The target is a bacterial type II toxin-antitoxin system toxin of the RelE/ParE family: MKFGKSDAKRGWDELCRTATANARRAFEVLRAQPCPFPETTRQHRLKGSLRSTTFDGQSYPLWQYEVTSGGRIWYCVDEAKRIVWLLHAGPKHPKATE

The starting binder is a nanobody, numbered sequentially along its chain: DVQLVESGGGSVQAGGSLRLSCAASGKIFDDYMIGWFRQAPGKEREGVAAGLSVVNSKYYADSVKGRFTVSLDNAENTVYLQMNSLKPEDTALYYCAALDAYESSDFEADAIDYWGQGTQVTVSS

Structure prediction before any mutation:
Amino acid sequence: MKFGKSDAKRGWDELCRTATANARRAFEVLRAQPCPFPETTRQHRLKGSLRSTTFDGQSYPLWQYEVTSGGRIWYCVDEAKRIVWLLHAGPKHPKATE
Amino acid sequence: DVQLVESGGGSVQAGGSLRLSCAASGKIFDDYMIGWFRQAPGKEREGVAAGLSVVNSKYYADSVKGRFTVSLDNAENTVYLQMNSLKPEDTALYYCAALDAYESSDFEADAIDYWGQGTQVTVSS
Repeated sequence: MKFGKSDAKRGWDELCRTATANARRAFEVLRAQPCPFPETTRQHRLKGSLRSTTFDGQSYPLWQYEVTSGGRIWYCVDEAKRIVWLLHAGPKHPKATE
Repeated sequence: DVQLVESGGGSVQAGGSLRLSCAASGKIFDDYMIGWFRQAPGKEREGVAAGLSVVNSKYYADSVKGRFTVSLDNAENTVYLQMNSLKPEDTALYYCAALDAYESSDFEADAIDYWGQGTQVTVSS
């Protein structure tokens, strides 16, 4: 598991601090089975408008892992190099009106 | 509150270009998908283009791919739509729209949290 952006690392560190057990489980799952078949509600490709990401000049399917009810990891997988790129991590932000 | 204000609409001849801007007044988190819808008279509102900057993900409707480019400036809280090679069928009221990407991965009208007022684009033959 590698960080594609510094914001992803900061978000991951926050999840590790606030939801330690869930973050440990996410790390183990992503290491062992980053592209599960079949997909689950907790770990799946994003569909529709968010189906892909451009990373390092290349297009990849975008994946989501649900760390907590409000916490998400968005990642892509370079299968040739066996690298899981963590692009975003963090809890859901409150909306401005909340 | 978040308010979205569009600008840059107008009239242009077919083959021309326009650049739309959408300025947000208020907080928009990096995990919002922001983009554009359009509605021509007598038609349903349709998604045109959108982006989510935190994961460098962009979406384009098939009818605009290769001609339109969406870009996001998070430092200025502004979204742009560069429209090139315009056609009469691109004539519509264009809306800026934003949704929480945690709530939906698809840029659909039903999922939109915030709408702009709309700016008219008219392309004459």

All the structures and binding effects here are predicted by computation, and none has been measured.

We begin with F29P, V54T and S105N in the binder, which together are predicted to bind more loosely than the starting design. In CDR1, proline keeps the contact with target H93, and in CDR2, threonine adds a hydrogen bond to target H88. In CDR3, however, asparagine loses the serine's packing on target L50 and its bond to the K47 backbone. Those losses may outweigh the gains, though we cannot separate the mutations. The starting design remains the current lead.

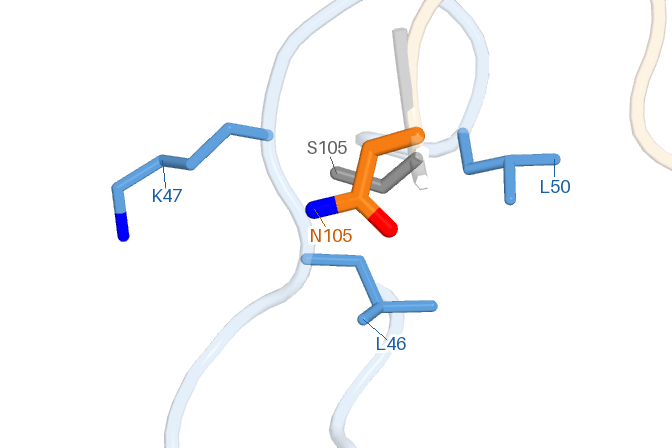
S105N is shown beside target L46, K47 and L50, with the old side chain gray, the new one orange and target residues blue. These views use one predicted model apiece and draw its polar contacts as dashes; the text counts only contacts that most of the models share.

The F29W, L52I, Y59R and D113E variant is predicted to bind far less tightly than the current lead. In the lead, F29 rests on target H93, L52 on target L50 and W74, and Y59 on target S49, while D113 forms a salt bridge with target K95. The variant cannot be placed reliably, so we cannot tell which contacts survive.

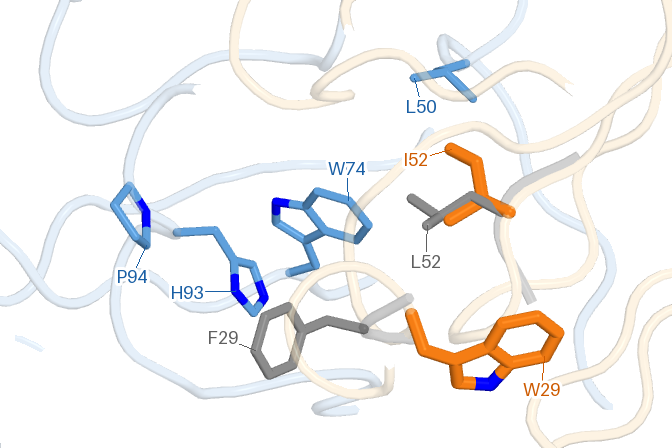
L52I and F29W appear with target L50, W74, H93 and P94.

The predicted outcome of I34V, L52I and D106E is a loss of binding. Binder I34 has no steady target contact, but D106 hydrogen-bonds to both the side chain and backbone of target S49. The new arrangement is uncertain. A longer glutamate may overshoot that serine, and isoleucine, branching nearer the backbone, may fit differently against target L50 and W74.

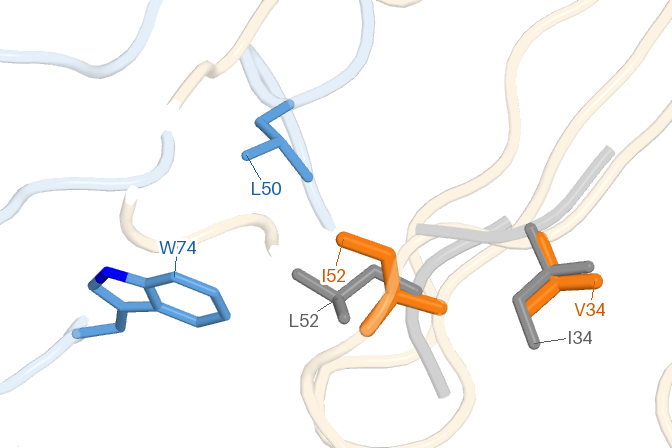
L52I and I34V are drawn with target L50 and W74.

If we introduce D31Q, D100E and Y102F, binding is expected to weaken sharply. Binder D31 lies against target W74, and D100 only grazes the target. Y102, in CDR3, nestles among target R72, W74, H88 and G90 to K92, hydrogen-bonding to H88 and the G90 and P91 backbones. Removing its hydroxyl is a plausible cost, although there is no dependable structure to confirm that.

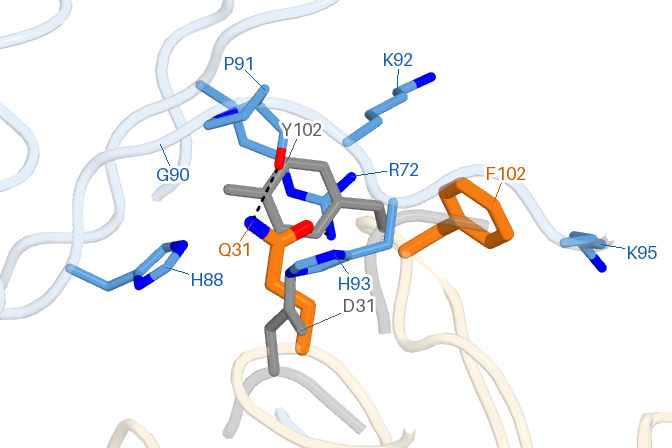
Y102F and D31Q appear with target R72, H88, G90, P91 and K92.

Introducing E103G, S105G and D106E lowers the predicted affinity. In the lead, this part of CDR3 makes a salt bridge from E103 to target K92 and hydrogen bonds to target K47, S49 and L50. The variant's contacts are unresolved, but glycines remove side chains and add flexibility, which could make the loop costlier to hold in place.

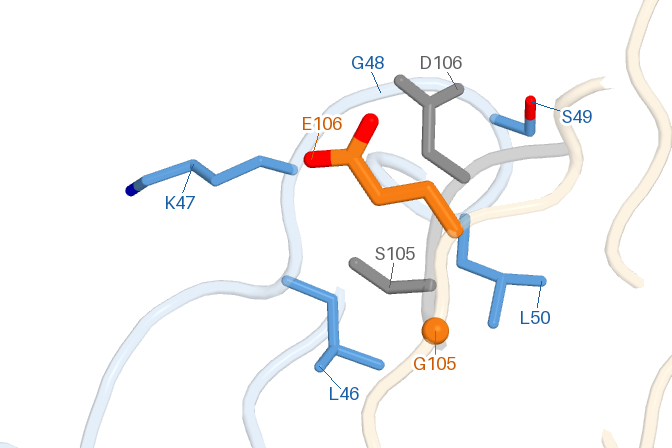
S105G and D106E are laid onto the lead's pose beside target L46 through L50.

With Y59L, S105V and Y114L, the prediction is much looser binding. Binder Y59 leans on target S49, while Y114 just brushes target K95 and A96. Valine at 105 has no hydroxyl to offer the target's K47 backbone. That may contribute, but the complex is too uncertain to assign blame.

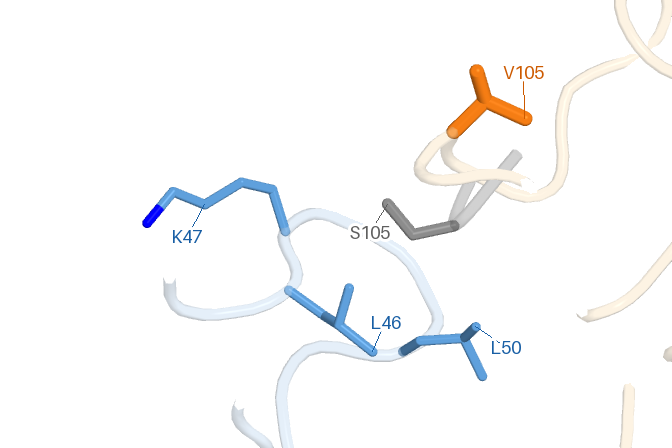
S105V is overlaid on the lead's pose near target L46, K47 and L50.

The F29P, M33L and A109P variant binds less tightly in the prediction. Binder F29 contacts target H93, M33 lies across target S49 and L50, and A109 has no lasting contact. Prolines restrict the backbone and might reshape CDR1 or CDR3, though no trustworthy pose shows this.

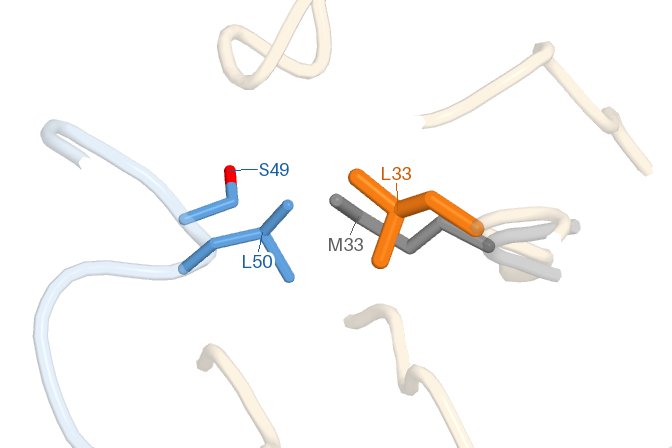
M33L is shown with target S49 and L50.

For V54T, S57V and E103K, the computed outcome is weaker binding. In the lead, V54 sits against target W74 and H88, and S57 hydrogen-bonds to the backbone of target S52. Valine removes that serine's hydroxyl, and lysine at 103 reverses the charge facing target K92. With the variant's placement unclear, neither can be singled out.

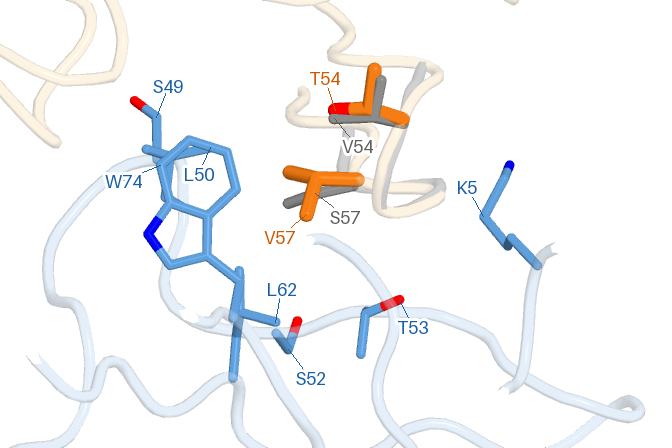
V54T and S57V appear with target K5, S52, T53 and W74.

If the binder takes K58Y, D100N and Y102Q, binding is predicted to weaken. Positions 58 and 100 touch the target only lightly, before and after. Glutamine at 102 still reaches target R72, W74 and K92, but gives up the tyrosine's contacts with H88 and G90. The salt bridge from binder D113 to target K95 also disappears. A slender side chain probably fills this site less well than a ring.

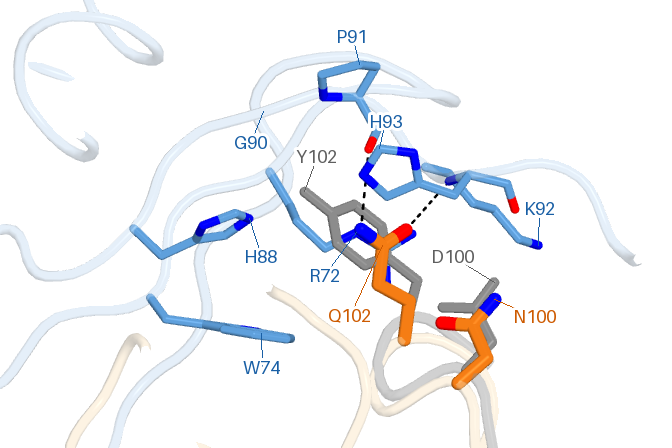
Y102Q and D100N are drawn with target R72, W74, H88 and G90 through H93.

Introducing F29I, L52V and D106S greatly lowers the modelled affinity. Each side chain shrinks: at 29 facing target H93, at 52 facing target L50 and W74, and at 106 facing target S49. They may no longer reach their partners, though we have no reliable structure to check.

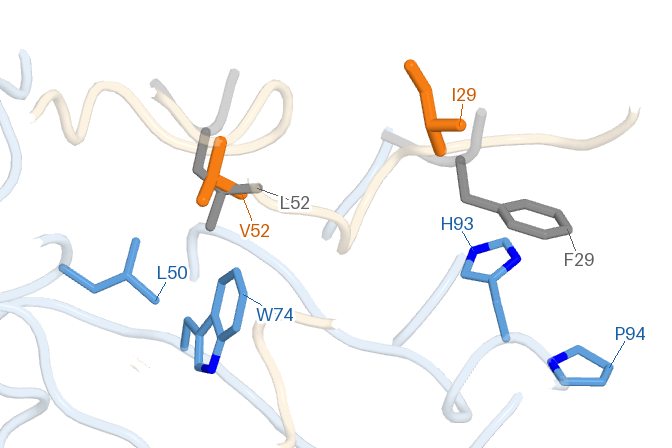
L52V and F29I are shown with target L50, W74, H93 and P94.

F29T, N56Y and D100Q together are predicted to bind far more loosely. Binder N56, in CDR2, pairs backbone to backbone with target T54 and bonds to that backbone through its side chain too. A bulky tyrosine could disturb this pairing, while threonine at 29 removes the ring against target H93. D100 has little contact to lose. The new contacts remain unknown.

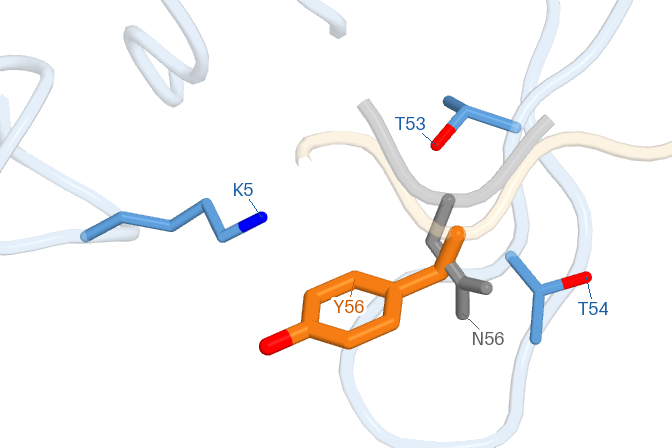
N56Y is laid onto the lead's pose beside target K5, T53 and T54.

The V54W, A101N and D113Q variant is expected to bind much less tightly. Binder V54 and A101 are both small groups against target W74, so larger replacements may crowd it. Glutamine at 113 also removes the charge that pairs with target K95. These remain inferences, since the variant has no well-defined pose.

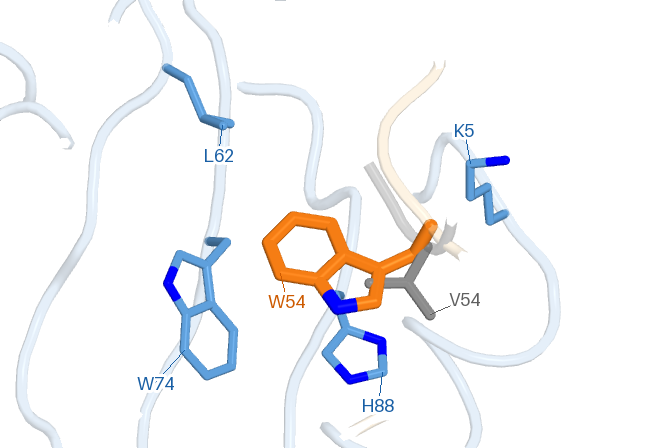
V54W appears with target K5, L62, W74 and H88.

The predicted outcome of D31T, S53N, V54T and N56D is a gain in binding. Binder T31 stays against target W74, and D56 keeps the backbone pairing with target T54, though not the side-chain bond. Binder N53 loses a backbone bond to target K5, while binder T54 keeps its own but loses packing on target W74 and H88. These contacts do not explain the gain. One possibility is that the acid at 56 attracts target K5, a salt bridge seen in later models. This variant becomes the current lead.

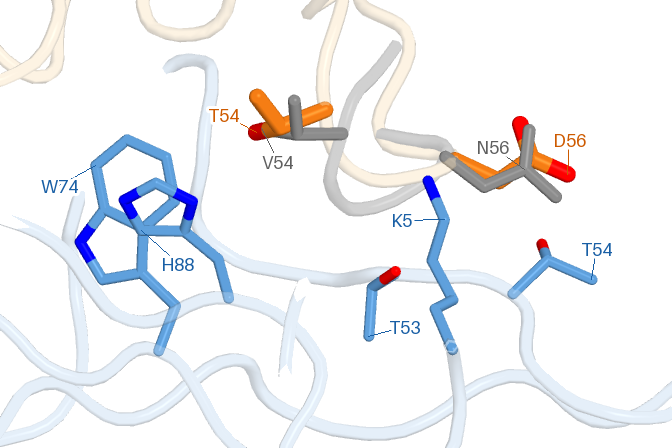
V54T and N56D are drawn with target K5, T53, T54, W74 and H88.

If we add K58T, E103K and S105N to that lead, binding is predicted to improve. Binder position 58 still only skims target S49, and K103 gives up the salt bridge to target K92. Asparagine at 105 retains the hydrogen bonds to target K47, S49 and L50 and extends its packing to L46 and K47. That fuller fit may help, but S105N and E103K each appeared in losing rounds, so their surroundings probably matter. All three mutations carry forward into the current lead.

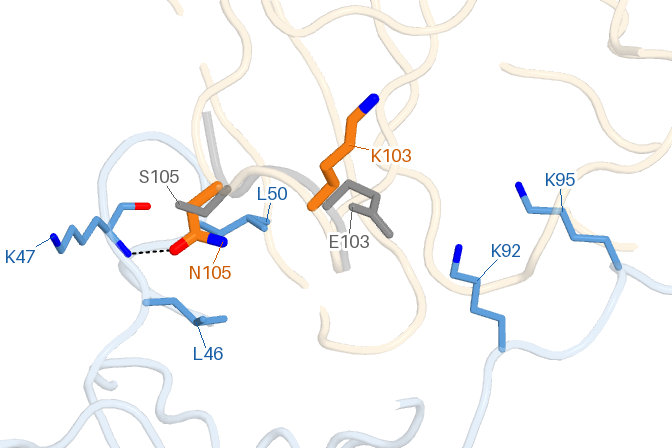
S105N and E103K appear with target L46, K47, L50, K92 and K95.

Introducing I28E, D56G and D106L sharply reduces the predicted affinity. In the current lead, I28 lies against target K95, D56 forms a salt bridge with target K5 and backbone bonds with target T53 and T54, and D106 bonds to the target's S49 backbone. The variant cannot be positioned with confidence, but neither glycine nor leucine can replace an aspartate's polar side-chain contacts.

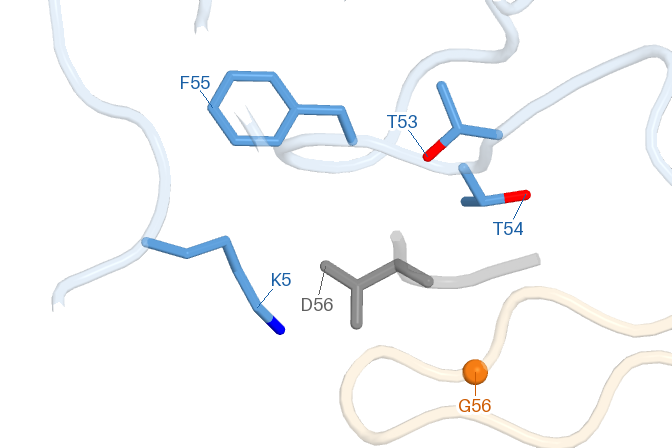
D56G is overlaid on the lead's pose near target K5, T53, T54 and F55.

With D100H, A101L and F107R, predicted binding is far looser than the lead's. Here binder D100 pairs with target K92, A101 touches target W74, and the F107 backbone bonds to target S49. Histidine removes the negative charge, and leucine may be too large beside W74, although the resulting geometry is uncertain.

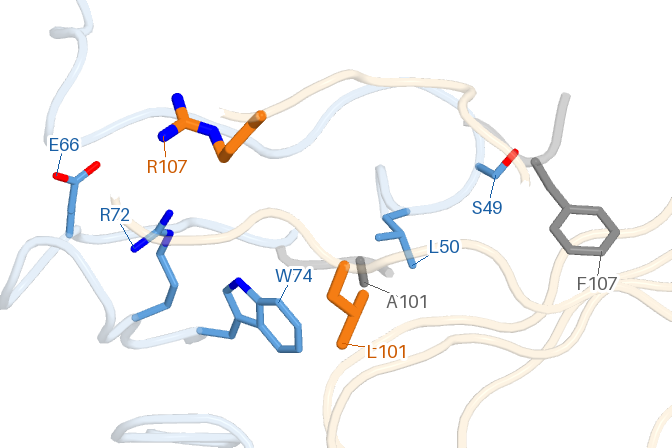
F107R and A101L are laid onto the lead's pose with target S49, L50, E66, R72 and W74.

The D30H, I34Y and T54Y variant is computed to bind far less tightly. In the lead, D30 hydrogen-bonds to the backbone of target H93, binder T54 rests on target H88, and I34 makes no consistent contact. No clear pose emerges. As with the earlier tryptophan, a large ring at binder position 54 may simply lack room.

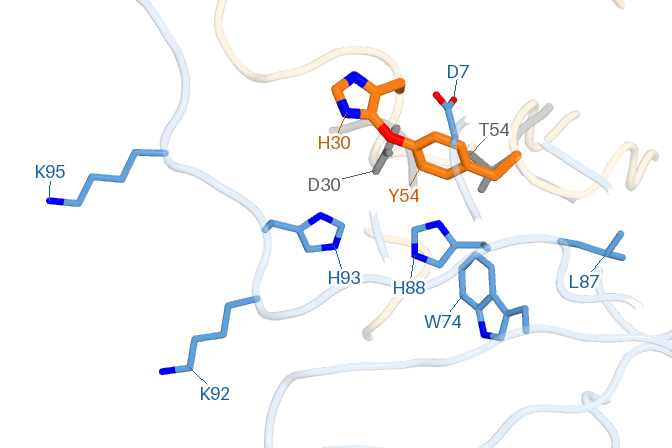
T54Y and D30H are shown with target D7, W74, H88 and H93.

For T31D, L52I, T54V and D56N, the predicted outcome is a large loss of binding. Three of these restore starting residues, altering the side chains against target W74, K92 and H88 and removing the acid paired with target K5. L52I again reshapes the leucine facing target L50 and W74. Without a dependable structure, we cannot divide the cost between it and the reversions.

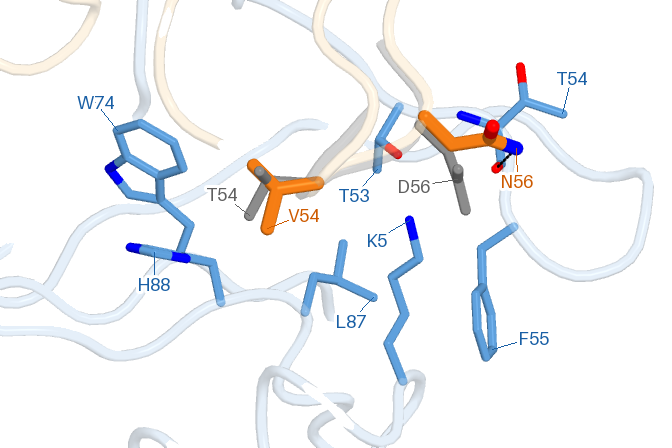
T54V and D56N appear with target K5, T53, T54, W74 and H88.

Introducing F29P, M33I and I34M greatly raises the predicted affinity. Binder position 29 shifts from target K92, H93 and P94 to P94, K95 and A96. Binder I33 keeps target L50 but lets go of S49, and M34 has no steady contact. Nearby, binder K27 gains a backbone pairing with target T97, and Y32 gains packing on target K95 and a bond to the A96 backbone. Binder L52 loses its packing, and N105 leaves target L46.

CDR1 seems to settle along the target's C-terminal tail, which may explain the gain. Since F29P also appeared in losing rounds, proline alone cannot take the credit. This variant becomes the current lead.

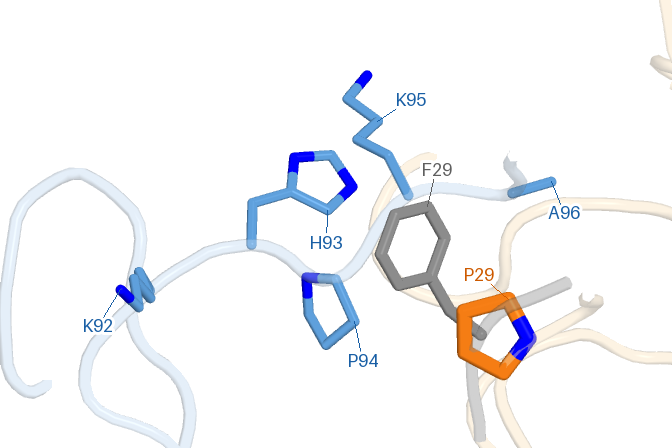
F29P is drawn with target K92 through A96.

The best design overall carries F29P, D31T, M33I, I34M, S53N, V54T, N56D, K58T, E103K and S105N, and is predicted to bind far more tightly than the start, with a confidently modelled interface: DVQLVESGGGSVQAGGSLRLSCAASGKIPDTYIMGWFRQAPGKEREGVAAGLNTVDSTYYADSVKGRFTVSLDNAENTVYLQMNSLKPEDTALYYCAALDAYKSNDFEADAIDYWGQGTQVTVSS

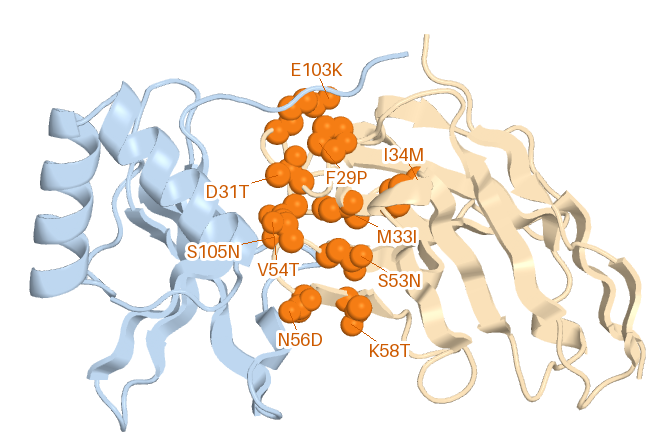
The final complex shows the target in pale blue, the binder in pale orange and the side chains that differ from the start as orange spheres.

So what does this target want? Because mutations always came in groups, each preference is an inference. At the centre, the predictions favor tyrosine at binder position 102, its ring among target R72, W74 and H88 and its hydroxyl available to H88. Around target W74, they favor compact binder residues: T31, T54, V55 and A101.

They also favor hydrogen bonds to the target's exposed backbone. Binder V55, D56 and S57 follow the target strand from S52 to T54, with the acid at 56 meeting target K5. Binder N105, D106 and the F107 backbone hold the target loop from G48 to L50, where short polar side chains at 105 and 106 seem suitable. In CDR1, the favored combination puts P29 and Y32 along the target's tail and hydrophobic I33 on target L50. The salt bridge from binder position 103 appears dispensable.

The predictions disfavor combinations that put bulky groups at binder positions 54 or 101, replace Y102 or D106, or remove the acid at 56. Every variant with isoleucine or valine at 52 also fares worse, so leucine remains the safer choice there, even though its packing on the target fades in the final model.